Researcher: How does an antibody grip a surface where oily side chains sit among charged ones, and burying the first risks stripping water from the second? That is the problem at this mostly helical site on the bacterial chromosome segregation protein ParM.

The target sequence is: MVRLSSTQNDVLFILYAIEAGGKAQPVPGVKILEMINSSRHSGIHGTNFRTSCHTLVENGLLSKYRNPSLKLAFKLTEDGRERAGEIYRKRLEEDQEK

The starting antibody Fv is: VH: DVQLQESGPSLVKPSQTLSLTCSVTGDLVFLNLWSWIRKFPGNRLEYMGYVDIFLDKLYNPSLKSRISITRDTSKNQYYLDLNSVTTEDTATYYCANKDLDYWGQGTLVTVSA VL: DIVLTQSPATLSVTPGNSVSLSCRASQSVSNNLHWYQQKSHESPRLLIKAASTRESGIPSRFSGSGSGTDFTLSINSVETEDFGMYFCQQSYTRLYTFGGGTKLEIK

Folding the sequences together gives this model.
């Protein structure tokens, strides 16, 4: 099982949450980064974010999409959804125990 | 294109728990932090706290032992629970987004025996 | 907490005249100061963000200025729809705070 960075965990969590909310289409990378940075006190740099997404694609956890404007979007693969679901469920369990 | 609607009881007895729901429509891609704010009689506004997409929370310290803010992302609903209310908790309660540029219509909650 | 003090508490004005509303912060908030309008039975409406940036759809007669601790909302040529409450809010800290408000009323 590949260990994930905190940024990679955040990306998987956000994509899983968006799918849980009823949206299954690919999400633009800039929107994912925006959501992370609006929620974290210290933002992350776009370069580190893009590297993290690339690694998730290489590991088979995300699919990468490019529209005619050459803007990148990402969607969970089936393996990615399974991994993201574990992360999401664990976070929900921690939240409910409070 | 984004709409927020508060719902819940308009009358709560002292010592009970005030429970409100915020329902959001029209913008699931922007699942950011969502806030609760209240306005007391006399027009004083108080920021109560938030929950973000990662389920992390911030609570106003004056409310910390009594307040719980939670979310159900699959329903696009956000919840406020305020325990052990007194008449001092009578206020209009609003939900809003992170930047406070989208607000619900507000719901008046009266705490009275 | 960062305390925001708004003055005056009430402004009476004849439509067509101009007014200025003051907000003073107990410590510097840089430009993280925002202005809201709230009319009776309505939710607050964001007018000015980041001290001086007018929100989309807000008439040009509204303007904001200031930084640090002293901020001003100006309304040139007040119109009848402008009467109501005005609040400042700081976002310098994660625990947002609001000013006590200024009531703008017809003279």
């Amino acid at each position: 099982m590949v260990r994930l960075s905190s940024t990679q965990n955040d990306v998987l969590f956000i994509l899983y949450a968006i799918e849980a909310g009823g949206k299954a289409q690919p999400v633009p990378g800039v929107k994912i980064l925006e959501m992370i940075n609006s929620s974290r006190h210290s933002g992350i740099h776009g370069t580190n974010f893009r590297t993290s997404c690339h690694t998730l694609v290489e590991n088979g956890l995300l699919s990468k999409y490019r529209n005619p404007s050459l803007k990148l979007a990402f969607k969970l693969t089936e393996d990615g959804r399974e991994r993201a679901g574990e992360i999401y469920r664990k976070r929900l369990e921690e939240d409910q125990e409070k | 294109d984004v709409q927020l609607q508060e719902s819940g009881p308009s009358l709560v007895k002292p010592s009970q728990t005030l429970s409100l729901t915020c329902s959001v429509t029209g913008d699931l891609v922007f699942l950011n932090l969502w806030s609760w704010i209240r306005k007391f009689p006399g027009n004083r506004l108080e920021y109560m706290g938030y929950v973000d997409i990662f389920l992390d929370k911030l609570y106003n310290p004056s409310l910390k032992s009594r307040i719980s803010i939670t979310r159900d992302t699959s329903k696009n609903q956000y919840y406020l629970d305020l325990n052990s209310v007194t008449t001092e908790d009578t206020a209009t309660y609003y939900c809003a987004n992170k930047d406070l540029d989208y607000w619900g219509q507000g719901t008046l909650v009266t705490v009275s025996a | 907490d960062i305390v925001l003090t708004q003055s005056p508490a009430t402004l009476s004005v004849t439509p067509g005249n101009s007014v200025s509303l003051s907000c003073r912060a107990s410590q510097s908030v840089s430009n993280n100061l925002h202005w809201y309008q709230q009319k009776s039975h309505e939710s607050p409406r964001l007018l000015i963000k980041a001290a001086s940036t007018r929100e989309s759809g807000i008439p040009s007669r509204f303007s904001g200025s200031g930084s640090g601790t002293d901020f001003t909302l100006s309304i040139n040529s007040v119109e009848t729809e402008d009467f109501g409450m005005y609040f400042c809010q700081q976002s310098y800290t994660r625990l947002y705070t609001f000013g006590g408000g200024t009531k703008l009323e017809i003279k």

Modeller: Every structure and binding effect here is a computed judgement of the interface, with nothing measured. Numbering runs sequentially along each chain, and the reference is the best design so far.

Researcher: The first round combines heavy-chain Val29Leu, in CDR-H1, and Phe54Leu, in CDR-H2. Val29 has no steady contact. Phe54 lies against target Asp10, Phe13, Ile14, Ile36, Ser39 and Arg40, with a backbone hydrogen bond to Arg91. Would switching improve our antibody?

Modeller: Yes, an improvement is predicted, and this becomes the reference. Leu29 reaches target Lys23 and Met35, while Leu54 keeps only Asp10, Phe13 and Ile14. Heavy-chain Asp56 loses its salt bridge to target Arg40. Longer reach at 29 or a better fit at 54 could be responsible.

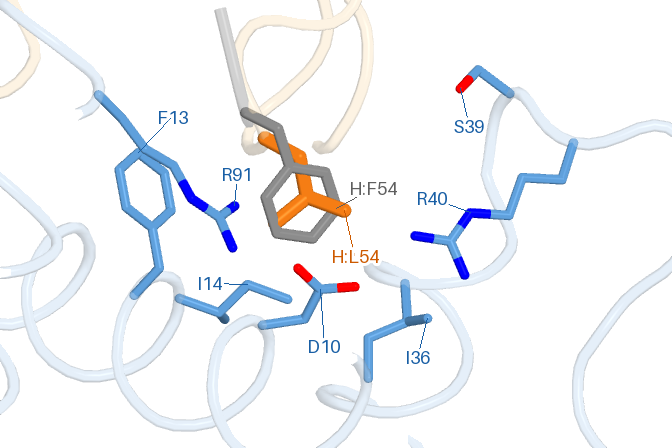
Heavy-chain Phe54Leu, old side chain gray and new orange, with target residues in blue, including Asp10, Phe13 and Ile14. Only one of the repeated predictions is pictured each time, with dashes for its possible hydrogen bonds; some don't hold up in repeat predictions, and the text doesn't count them.

Researcher: Next come heavy-chain Ile53Leu and light-chain Arg94Asn. Ile53, in CDR-H2, rests on target Ile14 and Met35; Arg94, in CDR-L3, grazes Ser39. Does binding improve?

Modeller: No, it is predicted to worsen, so both are dropped. Leu53 keeps the same partners and Asn94 gains a backbone hydrogen bond with target Arg40. However, heavy-chain Leu29 leaves target Lys23, and heavy-chain Asn32 leaves Met35. That loosening of CDR-H1 may outweigh the new bond.

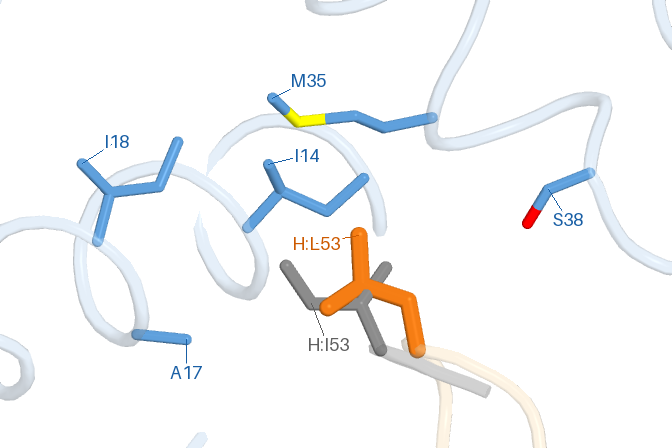
Heavy-chain Ile53Leu among target Ile14, Ala17, Ile18, Met35 and Ser38.

Researcher: Heavy-chain Tyr50Phe removes the hydroxyl from a CDR-H2 ring touching target Ser39. Does this variant bind less well than the reference?

Modeller: No, it is modelled to bind better, and we keep it. Phe50 still touches Ser39, while heavy-chain framework Thr73 loses a hydrogen bond to target Tyr88. The contacts don't explain the gain; perhaps the hydroxyl was costly to shield from water.

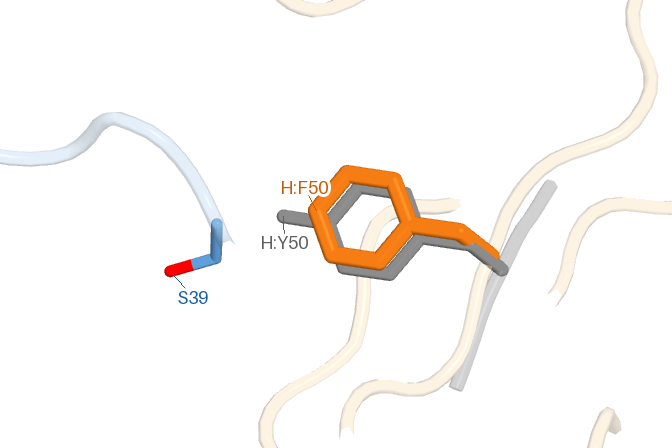
Heavy-chain Tyr50Phe beside target Ser39.

Researcher: Now take heavy-chain Leu29Val with Ile53Val. Leu29 currently contacts target Lys23 and Val27, and Ile53 contacts Ile14 and Met35. Would this variant be preferred?

Modeller: No, the predictions favor the reference. Val53 retains both partners, but Val29 holds nothing steadily, and heavy-chain Asn76 loses its hydrogen bond to the backbone of target Gly21. Each edit removes a carbon, so thinner packing at either position is plausible.

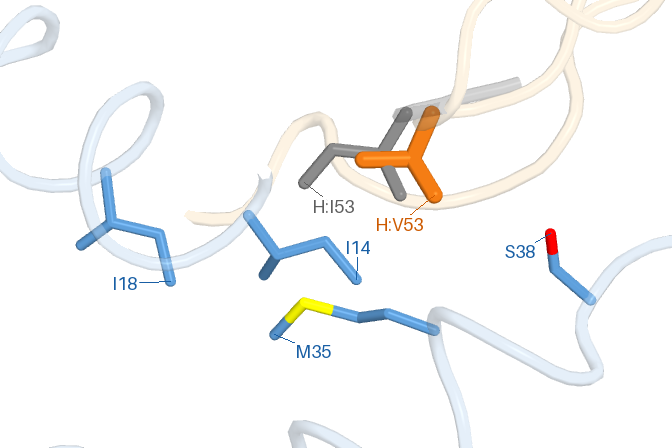
Heavy-chain Ile53Val with target Ile14, Ile18, Met35 and Ser38.

Researcher: Heavy-chain Lys57, in CDR-H2, forms a salt bridge with target Asp95. What's the likely effect of Lys57Ala?

Modeller: A large predicted loss in binding, so lysine stays. Alanine has neither the charge nor the length to engage Asp95, and heavy-chain Leu55 also slips off target Arg91. The salt bridge probably secures this end of the loop.

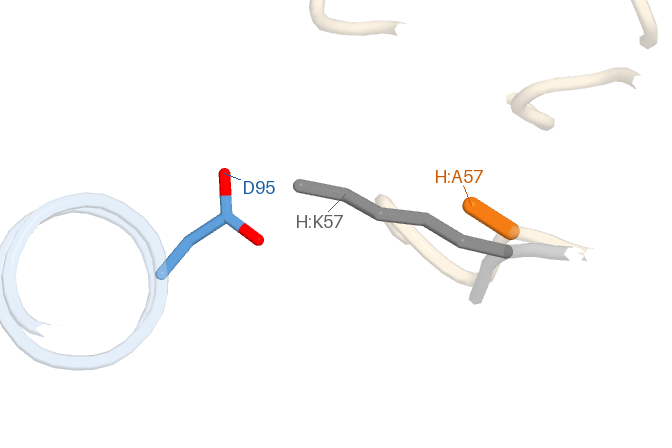
Heavy-chain Lys57Ala near target Asp95.

Researcher: Heavy-chain Leu55 sits against target Phe13, Arg91, Leu92 and Asp95. Would adopting Leu55Arg be an improvement?

Modeller: No, it is a major computed setback. Arg55 forms a salt bridge with Asp95, but heavy-chain Lys57 loses its own, and the contact between position 55 and target Arg91 disappears. It seems to trade one bridge for another while placing positive charge near Arg91 and an oily patch.

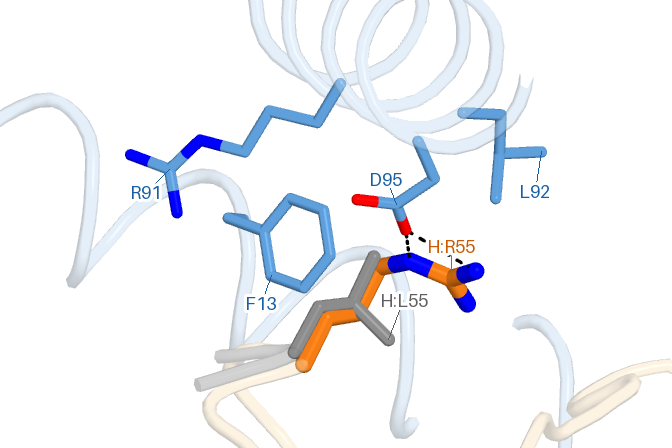
Heavy-chain Leu55Arg with target Phe13, Arg91, Leu92 and Asp95.

Researcher: This round pairs heavy-chain Leu31Phe with Leu55Ile. Leu31, in CDR-H1, only brushes target Met35, and Leu55 has the partners just described. Is binding any better?

Modeller: No, it is predicted to be much worse, and neither edit stays. Phe31 finds no steady partner, while Ile55 touches the same residues as leucine, so the contacts offer little explanation. The bulky ring or isoleucine's branch near the backbone might strain a loop, but the pair doesn't tell us which.

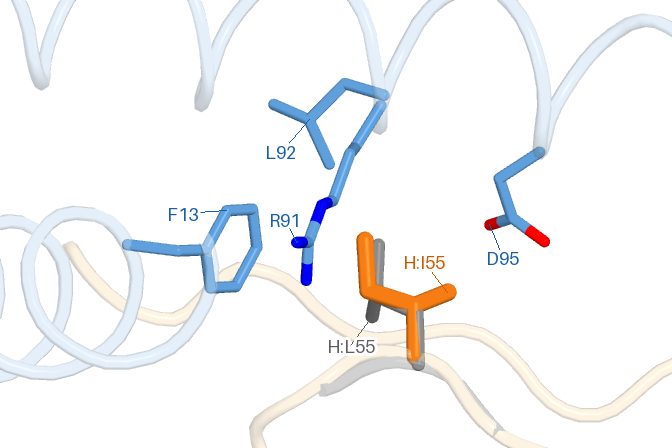
Heavy-chain Leu55Ile with target Phe13, Arg91, Leu92 and Asp95.

Researcher: Heavy-chain Asn32, in CDR-H1, lies against target Met35 and Ser38. Does Asn32Asp bind less well?

Modeller: No, about as well in the prediction, so the reference stands. Aspartate has nearly the same shape and keeps both contacts, suggesting that the added charge matters little here.

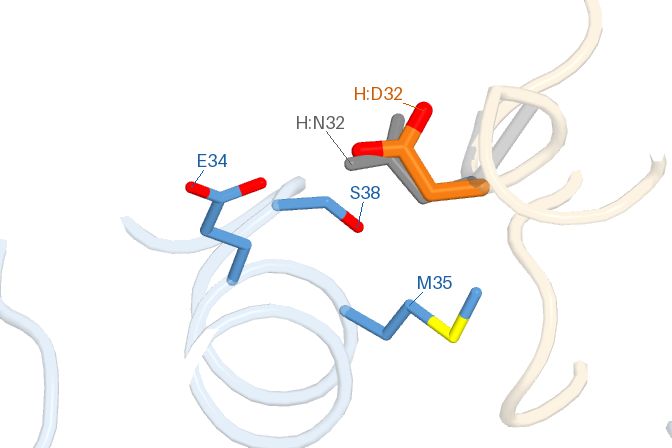
Heavy-chain Asn32Asp near target Glu34, Met35 and Ser38.

Researcher: Consider heavy-chain Leu31Val with Leu54Gly. Leu31 grazes target Met35, and Leu54 now nestles against Asp10, Phe13, Ile14 and Ile36. Would this be preferred over the reference?

Modeller: No, the reference is predicted to bind far better. The variant cannot be placed reliably on the target, so its contacts are unknown. Glycine would remove hydrophobic packing and make the loop more flexible, which makes it the likelier cause, though Val31 may contribute.

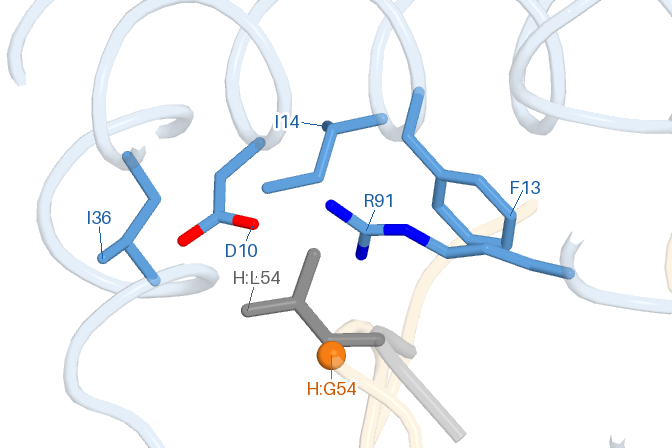
Heavy-chain Leu54Gly, with the variant laid onto the earlier design's pose, near target Asp10, Phe13, Ile14, Ile36 and Arg91.

Researcher: What is the likely effect of heavy-chain Leu29Gly alone, given that Leu29 touches target Lys23 and Val27?

Modeller: A loss in predicted binding, so leucine remains. Gly29 makes no lasting contact, although neighboring heavy-chain Phe30 picks up Lys23. As with valine, a shorter residue apparently cannot reach the target from here.

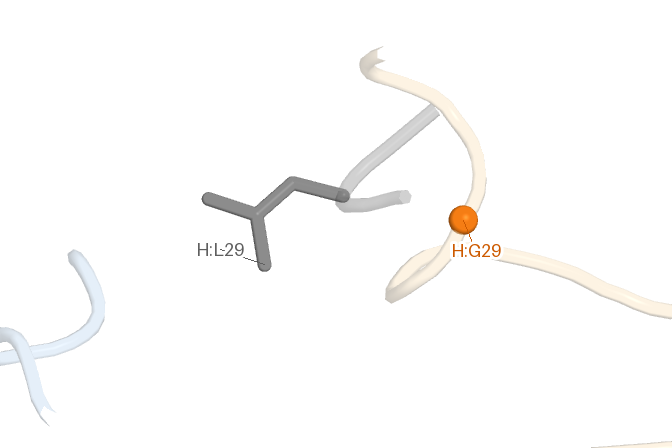
Heavy-chain Leu29Gly, with the old binder laid onto the new pose and no target residue close enough to draw.

Researcher: Next are heavy-chain Leu28Asn and Asp52Asn. Leu28, in CDR-H1, skims target Gly21 and Met35. Asp52, in CDR-H2, touches and hydrogen-bonds to Ser39. Would switching improve on the reference?

Modeller: Yes, the prediction improves, and both edits carry forward. Asn28 has no steady contact, but Asn52 bonds to both target Ser38 and Ser39. Heavy-chain Asp56 also bonds to Ser39, and heavy-chain Phe30 meets target Lys31. An amide can donate as well as accept hydrogen bonds, which may suit the serines, though the credit could also belong to Asn28.

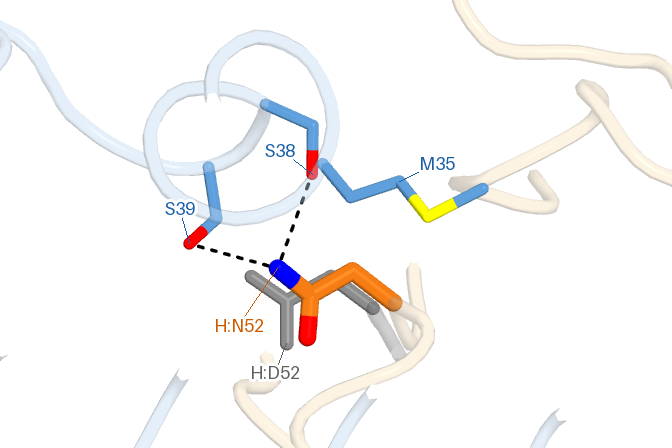
Heavy-chain Asp52Asn with target Met35, Ser38 and Ser39.

Researcher: Heavy-chain Phe30 now leans on target Lys31. Does Phe30Ile make the antibody bind better?

Modeller: No, computed binding stays about the same, and we keep phenylalanine. Ile30 loses the contact, while heavy-chain Thr73 regains one with target Ala17. The ring's contact is probably minor or easily offset.

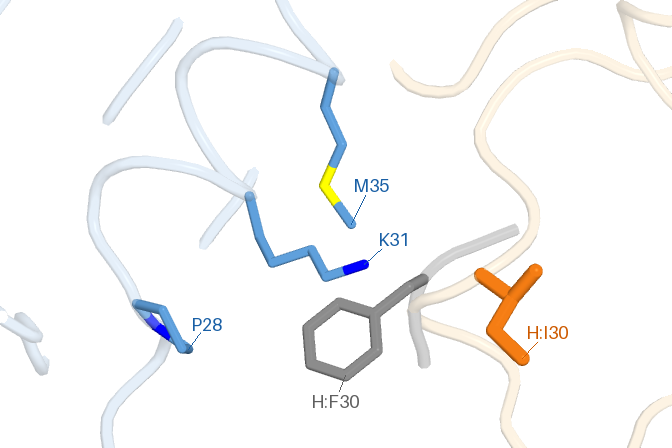
Heavy-chain Phe30Ile near target Pro28, Lys31 and Met35.

Researcher: Heavy-chain Asn52 hydrogen-bonds to target Ser38 and Ser39. Does Asn52Phe bind less well than the reference?

Modeller: Yes, far less well by prediction, so it is discarded. No dependable bound arrangement emerges. Phenylalanine's ring cannot make those hydrogen bonds and is presumably too large for the space.

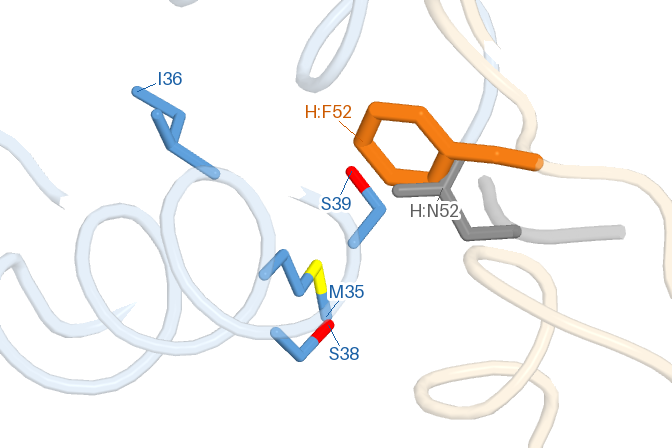
Heavy-chain Asn52Phe with target Met35, Ile36, Ser38 and Ser39.

Researcher: Heavy-chain Leu54 contacts target Asp10, Phe13 and Ile14. Would Leu54Asp be preferred?

Modeller: No, the predictions strongly favor the reference, and the variant's position on the target is uncertain. A carboxylate here would probably shed water against Phe13 and Ile14 while facing the like charge of Asp10.

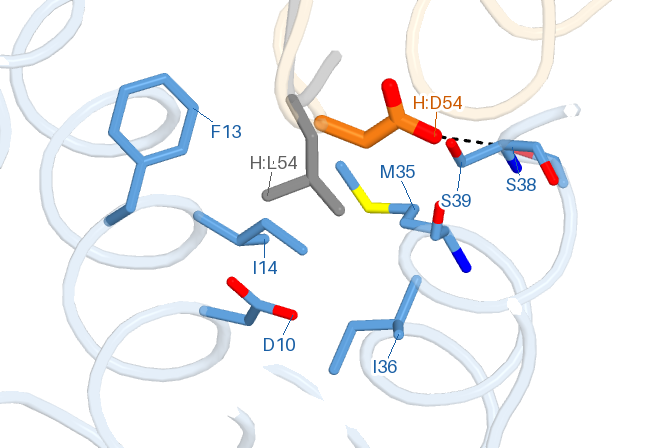
Heavy-chain Leu54Asp among target residues including Asp10, Phe13, Ile14 and Ile36.

Researcher: Light-chain Tyr92, in CDR-L3, makes only glancing contact with target His41. What would you expect from Tyr92Val?

Modeller: No real change in predicted binding, so the reference is retained. Valine brushes His41 just as lightly, suggesting that this position lies at the interface's fringe.

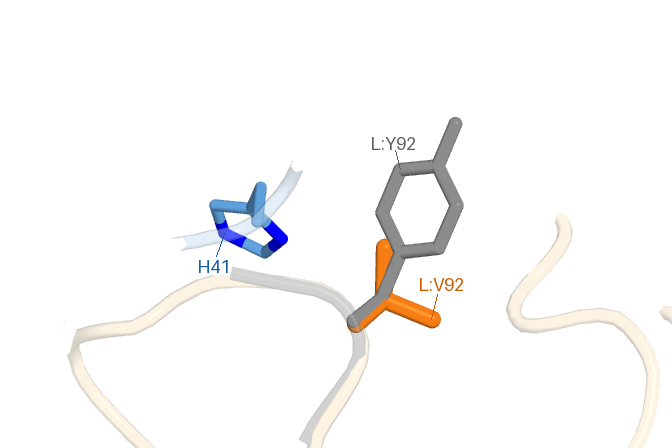
Light-chain Tyr92Val near target His41.

Researcher: Which design is best overall?

Modeller: The one carrying heavy-chain Leu28Asn, Val29Leu, Tyr50Phe, Asp52Asn and Phe54Leu, with the light chain unchanged. It is predicted to bind far better than the start, with a confidently modelled interface.

Its sequence is: VH: DVQLQESGPSLVKPSQTLSLTCSVTGDNLFLNLWSWIRKFPGNRLEYMGFVNILLDKLYNPSLKSRISITRDTSKNQYYLDLNSVTTEDTATYYCANKDLDYWGQGTLVTVSA VL: DIVLTQSPATLSVTPGNSVSLSCRASQSVSNNLHWYQQKSHESPRLLIKAASTRESGIPSRFSGSGSGTDFTLSINSVETEDFGMYFCQQSYTRLYTFGGGTKLEIK

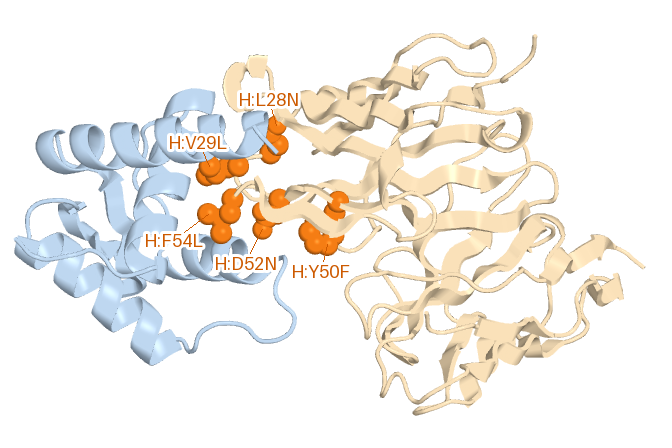
The whole final complex, with the target pale blue, the binder pale orange and side chains differing from the start as orange spheres.

Researcher: So what does this target want from a binder?

Modeller: The predictions favor an interface carried by CDR-H2. Its hydrophobic core is heavy-chain Ile53 on target Ile14 and Met35, Leu54 on Phe13 and Ile14, and Leu55 on Phe13 and Leu92. Around that, they favor a positive heavy-chain Lys57 for target Asp95, a small polar residue such as Asn52 for the serines, and phenylalanine over tyrosine at 50. Heavy-chain 29 does best with leucine's reach, meeting target Ile18 in the final model. Heavy-chain 30 and 32 and light-chain 92 tolerate the substitutions tried.

The predictions argue against charge at heavy-chain 54 or 55, a bulky ring at 52, and cutting back 29 or 57. Even similar-looking hydrophobic swaps at 53 and 55 deserve caution, though those appear only in paired edits.